# Mutating an antibody Fv against a DivIVA domain-containing protein

The target was a DivIVA domain-containing protein from Actinomycetes, possibly a single domain of it. The site was a largely helical surface with an adjoining loop, where many charged side chains lay among hydrophobic ones. Nothing was tested at the bench: all structures and effects on binding were computed.

Target sequence: MSTGEDLATRKIPRSSTGYDRVEVDAFLARAAANLDGRGAMTSTEVRNTRFSTTSGLLGRGYQVQAVDALLDDLEQELRFRGR

Starting Fv: VH: QVQLTESGPGLVAPSQSLSITCTVSGFSLSLLAVHWVRQPPGKGLEWLVVILISGSTAYNSALKSRLSISKDNSKSQVFLKMNSLQTDDTAMYYCARMGKVSYWGQGTTLTVSS VL: DIELTQSPATLSVTPGDSVSLSCRASQSVDDFLHWYQQKSHESPRLLIKYASSLVSGIPSRFSGSGSGTDFTLSINSVETEDFGMYFCQQGWTARSTFGGGTKLEIK

Predicted complex (target, then binder):
């Protein structure tokens, strides 16, 4: 399974206050496409990515720590590839 | 929560090989870069190796000839092998995730002794 | 591999003193420099990420500064729980490295 497919199918823990899931899901879909060679995402772009946090009324977001870890490791992968 | 747990043999004779396993829970291993770090008694931290999310690896240059790392994403396990052990390889061995978010295992002690 | 040189090797201080710890890299690591604390018989604990970003849950008396090759960890008004080892670590290259450490001990 390619890294892009792994990223797209990943389950991310939820939290009562966390990153907006719509924003994170859209970003991860773009990241998956780029790891499969369909885009030009760079490590700098990943590092500069920011997400809104949820309010409690919109339901739970993605756990901030889990998303930050994923972004960090995606950034390192892209730097390793020279991007 | 993400948890990393090392398991290893504890005591090994000189010239033998070390095999230690890091088990990752609470997070998909396929999407983590995992590092191994060791610490001899009373000394500092020595970075050994990383396995990236793609499976690509980078090794401490001084130890590269004796180290190998691999993983099995379906088992959530990372494997470290070190050959030709000597007494100065005695250390605490940690698996860790490093960067913006840091998780360290409790470590596993390796003693290399006759 | 990128060498990280920490100085001083040991700092002996009284609680309430303020201190600065230095980490110098043999080549630029941009801001990919992180600071860890390690107390006796414990795993390292991340204090500062990316040179200056305080980790959630770490007391505000800790701060970090620098970029490129010269980095500083500062502790304003050292408390008794702060004694232990401090390590810098670079994550700029996949082949990461640690500094040799600074021991913070009670005078």
């Amino acid at each position: 399974m390619s890294t892009g497919e792994d990223l797209a199918t990943r389950k991310i823990p939820r939290s009562s206050t966390g990153y907006d899931r719509v924003e994170v899901d859209a970003f991860l879909a773009r990241a998956a496409a780029n790891l499969d060679g369909r885009g030009a995402m760079t490590s700098t772009e990943v590092r500069n990515t920011r997400f809104s946090t949820t309010s409690g009324l919109l339901g739970r977001g993605y756990q901030v720590q889990a998303v930050d870890a994923l972004l960090d490791d995606l950034e390192q992968e892209l730097r390793f590839r020279g991007r | 929560q993400v948890q990393l747990t090392e398991s290893g043999p504890g005591l090994v004779a000189p010239s033998q090989s070390l095999s230690i396993t890091c088990t990752v829970s609470g997070f998909s291993l396929s999407l983590l870069a995992v590092h191994w770090v060791r610490q001899p008694p009373g000394k500092g931290l020595e970075w050994l190796v990383v396995i990236l999310i793609s499976g690509s690896t980078a090794y401490n240059s001084a130890l590269k000839s004796r180290l190998s790392i691999s993983k099995d994403n379906s088992k959530s396990q990372v494997f470290l092998k070190m050959n030709s052990l000597q007494t100065d390889d005695t250390a605490m061995y940690y698996c860790a995730r490093m960067g913006k978010v840091s998780y360290w295992g409790q470590g596993t002690t390796l003693t290399v002794s006759s | 591999d990128i060498e990280l040189t920490q100085s001083p090797a040991t700092l002996s201080v009284t609680p309430g003193d303020s201190v600065s710890l230095s980490c110098r890299a043999s080549q630029s690591v941009d801001d990919f420099l992180h600071w860890y604390q390690q107390k006796s018989h414990e795993s390292p604990r991340l204090l500062i990420k990316y040179a200056s970003s305080l980790v959630s849950g770490i007391p505000s008396r800790f701060s970090g500064s620098g970029s490129g090759t010269d980095f500083t960890l500062s502790i304003n008004s050292v408390e008794t729980e702060d004694f232990g080892m401090y390590f810098c670590q670079q994550g700029w290259t996949a082949r990461s490295t640690f500094g040799g450490g600074t021991k913070l001990e009670i005078k």

Numbering runs sequentially along each chain. HC and LC mark the binder's heavy and light chains, and all other residues belong to the target. Each candidate was built on the running best and compared with it.

## 1. LC Phe32

The first candidate had tyrosine in place of LC Phe32, a CDR-L1 residue lying against Arg47, Glu75 and Arg79. The modelled interface improved, and this became the running best. The ring kept its contacts and added a hydrogen bond to Glu75, probably the advantage in this background.

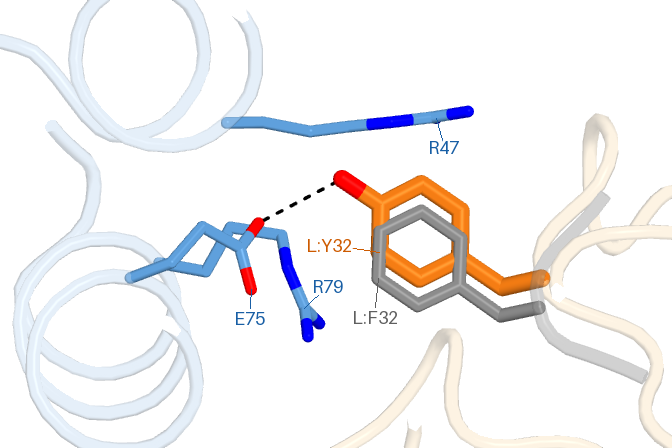
Tyrosine in place of LC Phe32 near Arg47, Glu75 and Arg79, with the old side chain gray, the new one orange and target residues blue. Only one of the repeated predictions is pictured each time, with dashes for its possible hydrogen bonds; only those that persist from model to model count as bonds in the text.

## 2. HC Leu32, HC Leu52 and LC Ala94

This candidate combined tyrosine in place of HC Leu32, isoleucine in place of HC Leu52 and lysine in place of LC Ala94. The original residues had respectively grazed Asp73, packed against Gln76, Glu77 and Phe80, and touched Phe80. It underperformed badly in silico and was discarded. The complex could not be modelled reliably, and no single mutation could be blamed.

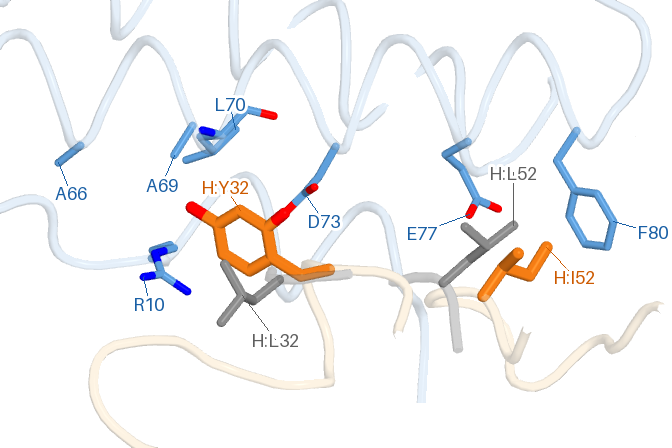
Tyrosine in place of HC Leu32 and isoleucine in place of HC Leu52, with Asp73, Glu77 and Phe80 among the residues drawn.

## 3. HC Ser54, HC Gly99 and LC Tyr50

Glycine in place of HC Ser54 accompanied threonine in place of HC Gly99 and phenylalanine in place of LC Tyr50. The serine had bonded to Glu77 through side chain and backbone, Gly99 had brushed Asp72, and the tyrosine had rested on Arg47. The predicted effect was negative, and none was kept.

HC Gly54 made backbone hydrogen bonds to Thr3 and Glu77, HC Thr99 bonded to Asp72, and LC Phe50 stayed on Arg47. Losing the serine hydroxyl, and packing elsewhere on Asp6 and Gln76, may have outweighed the new bonds.

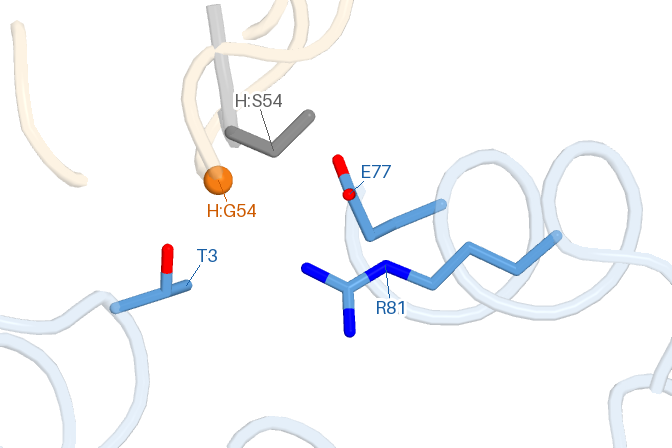
Glycine in place of HC Ser54, near Thr3, Glu77 and Arg81.

## 4. HC Ser54, HC Ser56 and LC Tyr32

Next came tyrosine in place of HC Ser54, glycine in place of HC Ser56 and phenylalanine in place of LC Tyr32. The serines had respectively bonded to Glu77 and packed on Phe80, while LC Tyr32 had bonded to Glu75. The candidate came out far behind in the prediction and was dropped.

HC Tyr54 lay against Thr3, Leu35 and Glu77 without hydrogen bonding, HC Gly56 left Phe80, and LC Phe32 lost Arg47 and the Glu75 bond. Packing on Asp6 and Gln76 also fell away. The losses may have been cumulative.

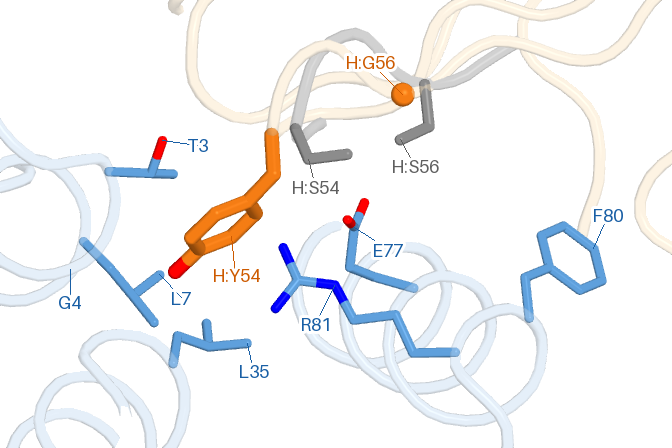
Tyrosine in place of HC Ser54 and glycine in place of HC Ser56, with Thr3, Leu35, Glu77 and Phe80 among the residues drawn.

## 5. HC Leu32

Alanine was tried in place of HC Leu32, which only skimmed Asp73 from CDR-H1. It outperformed the running best in silico and was retained.

Alanine touched Asp73 just as lightly, but HC His35 and the HC Met98 backbone gained hydrogen bonds to Gln76, and HC Ile53 reached Leu74. Some contacts with Asp6, Ala69 and Leu70 disappeared. Removing bulk may have let the loops settle more favorably.

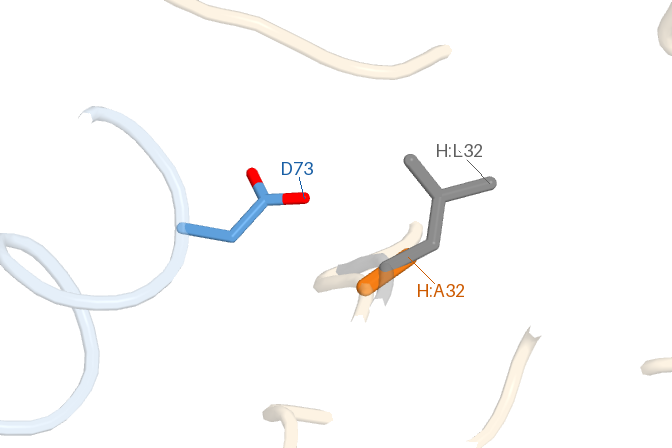
Alanine in place of HC Leu32, near Asp73.

## 6. HC Val101

Lysine in place of HC Val101 altered a CDR-H3 residue that packed on Asp68 and Ala69 and made a backbone hydrogen bond to Asp72. The modelled interface deteriorated sharply, so valine stayed.

Lysine barely reached Asp72 and formed no salt bridge, although HC Arg97 gained contact with Ala69. Despite the nearby acids, compact packing apparently mattered more here than positive charge.

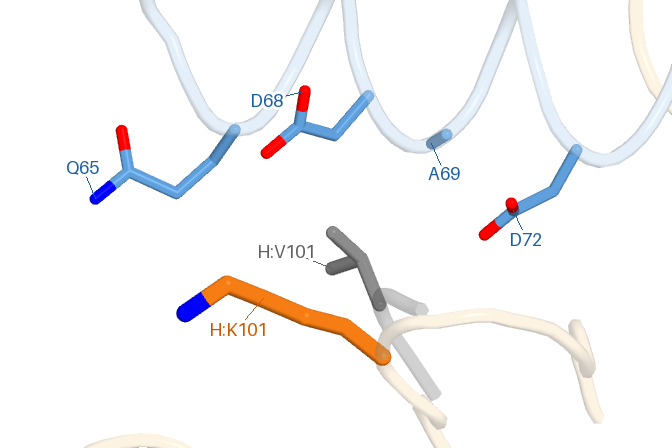
Lysine in place of HC Val101, near Gln65, Asp68, Ala69 and Asp72.

## 7. HC Leu31

This candidate had serine in place of HC Leu31, which lay against Asp6, Leu7 and Arg10. It came out ahead in the prediction and was carried forward.

Serine gave up Asp6, kept the other two contacts and hydrogen-bonded to Arg10 through both side chain and backbone. A small polar residue probably suited the arginine better, since its hydroxyl could accept a bond that leucine's side chain could not.

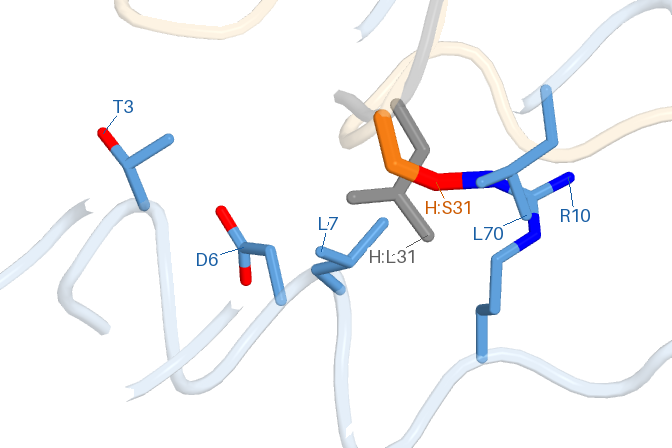
Serine in place of HC Leu31, with Asp6, Leu7 and Arg10 among the residues drawn.

## 8. HC Ile53

Arginine was introduced in place of HC Ile53, a CDR-H2 residue nestled against Thr3, Asp73, Leu74 and Glu77. The predicted effect was strongly negative, and isoleucine was kept.

Arginine bonded to the Thr3 backbone but lost that packing and approached the like-charged Arg81. HC Leu52 gained contact with Glu77, while HC Ser54 lost its backbone bond there and HC Ala33 its packing on Asp73. Repulsion and a poorer fit were plausible causes.

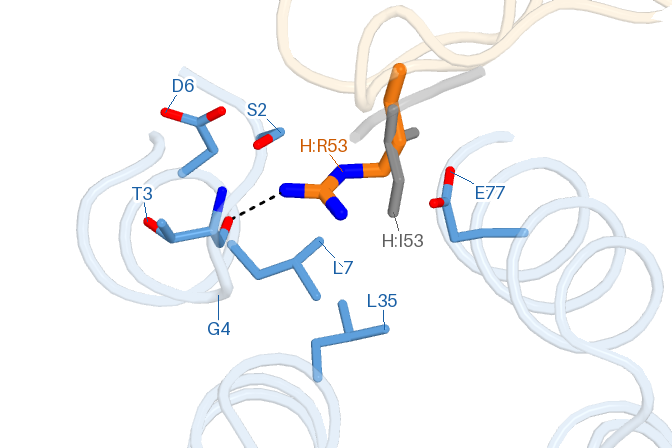
Arginine in place of HC Ile53, with Thr3, Leu35 and Glu77 among the residues drawn.

## 9. HC Ser28, LC Tyr32 and LC Ser96

Aspartate in place of HC Ser28 was combined with isoleucine in place of LC Tyr32 and phenylalanine in place of LC Ser96. Ser28 had grazed Arg10, the tyrosine had bonded to Glu75 and packed on Arg79, and Ser96 had lacked any stable contact. The modelled interface improved, and all three entered the running best.

HC Asp28 bonded to the Lys11 backbone, and LC Phe96 packed on Gln76 from CDR-L3. LC Ile32 only brushed Arg47, Glu75 and Arg79, so the tyrosine's bond was dispensable in this combination. The gain could not be assigned to one mutation.

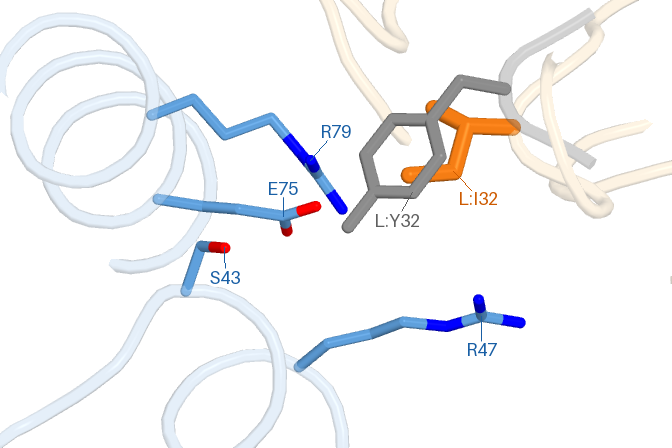
Isoleucine in place of LC Tyr32, near Ser43, Arg47, Glu75 and Arg79.

## 10. LC Asp31

Glutamate in place of LC Asp31 lengthened an acid that formed a salt bridge with Arg47. The prediction was essentially unchanged, and aspartate remained.

Glutamate hardly touched Arg47, but LC Asp30 took over the bridge, which may have compensated. The LC Gly91 backbone gained a bond to Arg79, and HC Ser31 lost packing on Arg10.

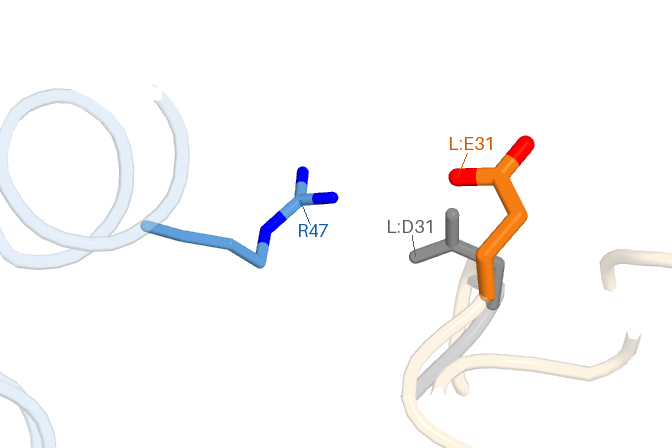
Glutamate in place of LC Asp31, near Arg47.

## 11. LC Gly91

Alanine was tested in place of LC Gly91, which lightly touched Arg79. The predicted effect was neutral, and the mutation was not adopted. Contact remained marginal, suggesting that the methyl group found nothing useful to pack against.

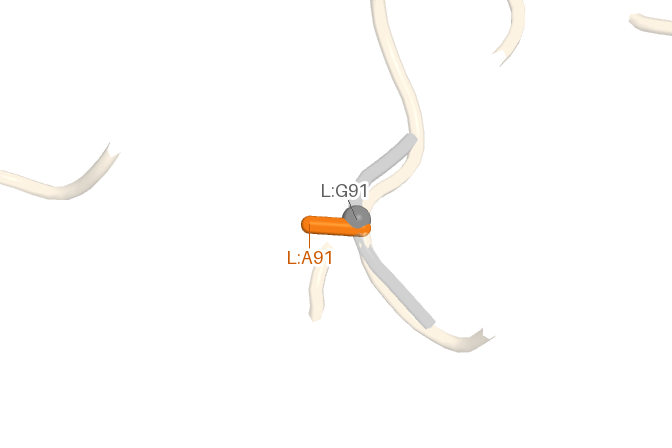
Alanine in place of LC Gly91, with no target residue close enough to be drawn.

## 12. HC His35

Leucine in place of HC His35 replaced a hydrogen-bond partner of Gln76. The candidate fell far behind in the prediction and was set aside.

Leucine made no lasting target contact, and HC Ser30 and HC Ser31 lost packing on Asp6 and Arg10. The glutamine's amide probably needed a polar partner, although histidine may also have supported CDR-H1.

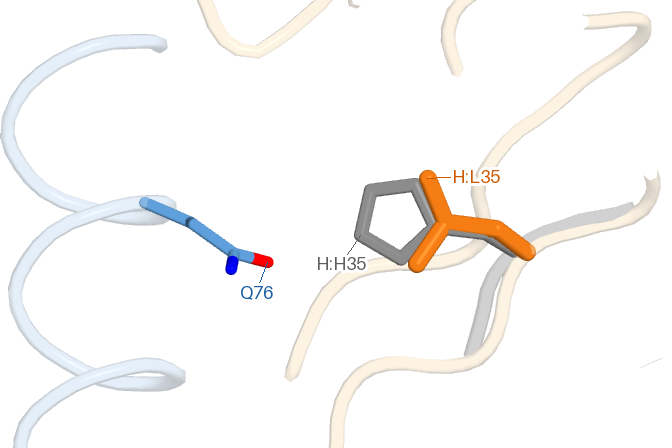
Leucine in place of HC His35, near Gln76.

## 13. LC Ile32

Glycine in place of LC Ile32 removed a side chain that skimmed Arg47, Glu75 and Arg79. The candidate performed about equally in silico, and isoleucine stayed. Glycine had no steady contact, and HC Ser30 left Asp6. The isoleucine apparently contributed little.

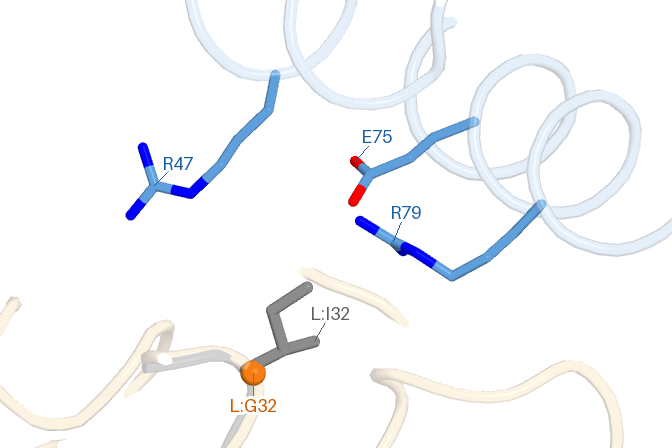
Glycine in place of LC Ile32, near Arg47, Glu75 and Arg79.

## 14. HC Ala32

Glycine was then tried in place of HC Ala32, which brushed Asp73. The modelled interface held level, so alanine was retained. The faint contact persisted, consistent with a position where small size mattered more than direct interaction.

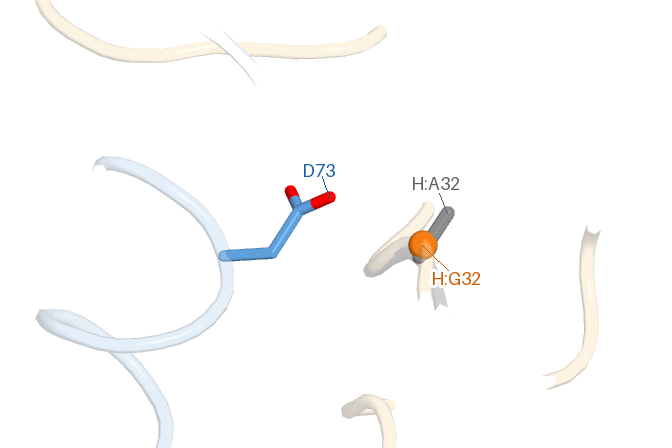
Glycine in place of HC Ala32, near Asp73.

## 15. HC Ile53

Leucine in place of HC Ile53 reshaped the side chain packing on Thr3, Leu74 and Glu77. It drew level in the prediction and was not taken forward. Leucine lay against Asp73 and Glu77, suggesting that either branched hydrocarbon could fill this space.

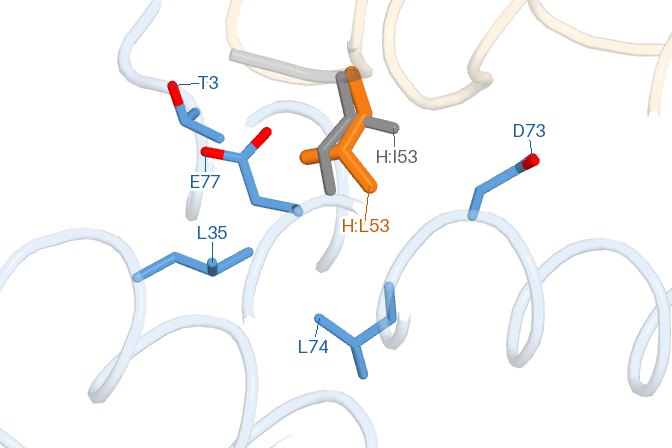
Leucine in place of HC Ile53, near Thr3, Leu35, Asp73, Leu74 and Glu77.

## 16. HC Asp28

Serine in place of HC Asp28 restored the original residue where aspartate bonded to the Lys11 backbone. The predicted effect was negligible, and aspartate remained.

Serine lost that bond and only grazed Arg10, while HC Ser30 left Asp6. Candidate 9 therefore probably owed its gain to its LC mutations, with LC Phe96 a plausible but never isolated contributor.

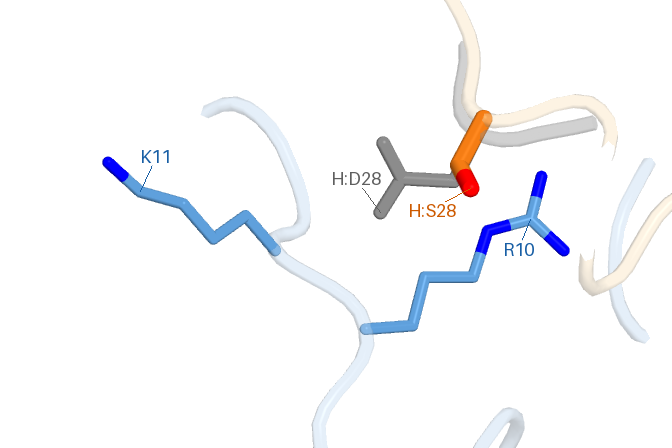
Serine in place of HC Asp28, near Arg10 and Lys11.

## The resulting design

Candidate 9 was the best overall, with a confidently modelled interface and a large predicted advantage over the start. It differed at HC Asp28, HC Ser31, HC Ala32, LC Ile32 and LC Phe96.

Final Fv: VH: QVQLTESGPGLVAPSQSLSITCTVSGFDLSSAAVHWVRQPPGKGLEWLVVILISGSTAYNSALKSRLSISKDNSKSQVFLKMNSLQTDDTAMYYCARMGKVSYWGQGTTLTVSS VL: DIELTQSPATLSVTPGDSVSLSCRASQSVDDILHWYQQKSHESPRLLIKYASSLVSGIPSRFSGSGSGTDFTLSINSVETEDFGMYFCQQGWTARFTFGGGTKLEIK

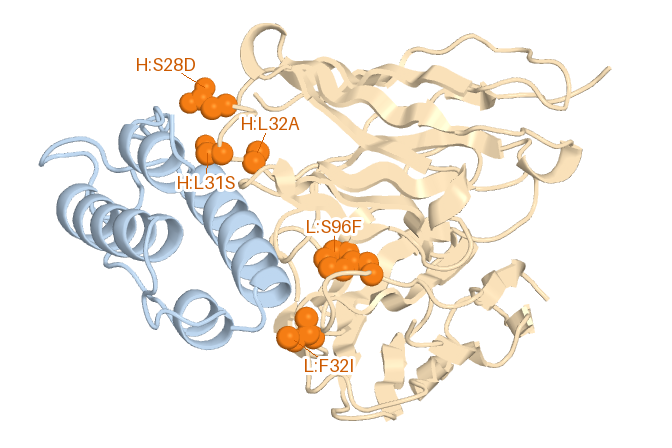
The final complex, with the target pale blue, the binder pale orange and the side chains that differ from the start as orange spheres.

The predictions favored a small hydrogen-bonding residue at HC 31 facing Arg10, a small one at HC 32, and histidine at HC 35 facing Gln76. They also favored branched hydrophobic side chains at HC 53, beside Glu77, and at HC 101, against Asp68 and Ala69. Support for HC Ser54 bonding to Glu77 and LC Phe96 packing on Gln76 came only from combined mutations.

In the final model, HC Arg97, HC Lys100 and LC Asp31 formed salt bridges with Asp73, Asp72 and Arg47, respectively, while HC Leu52, HC Ser56 and LC Ala94 covered Phe80. HC 28, LC 32 and LC 91 tolerated the substitutions tried on this design. The predictions argued against long basic side chains at HC 53 or HC 101, despite the neighboring acids, and against leaving Gln76 without its histidine partner.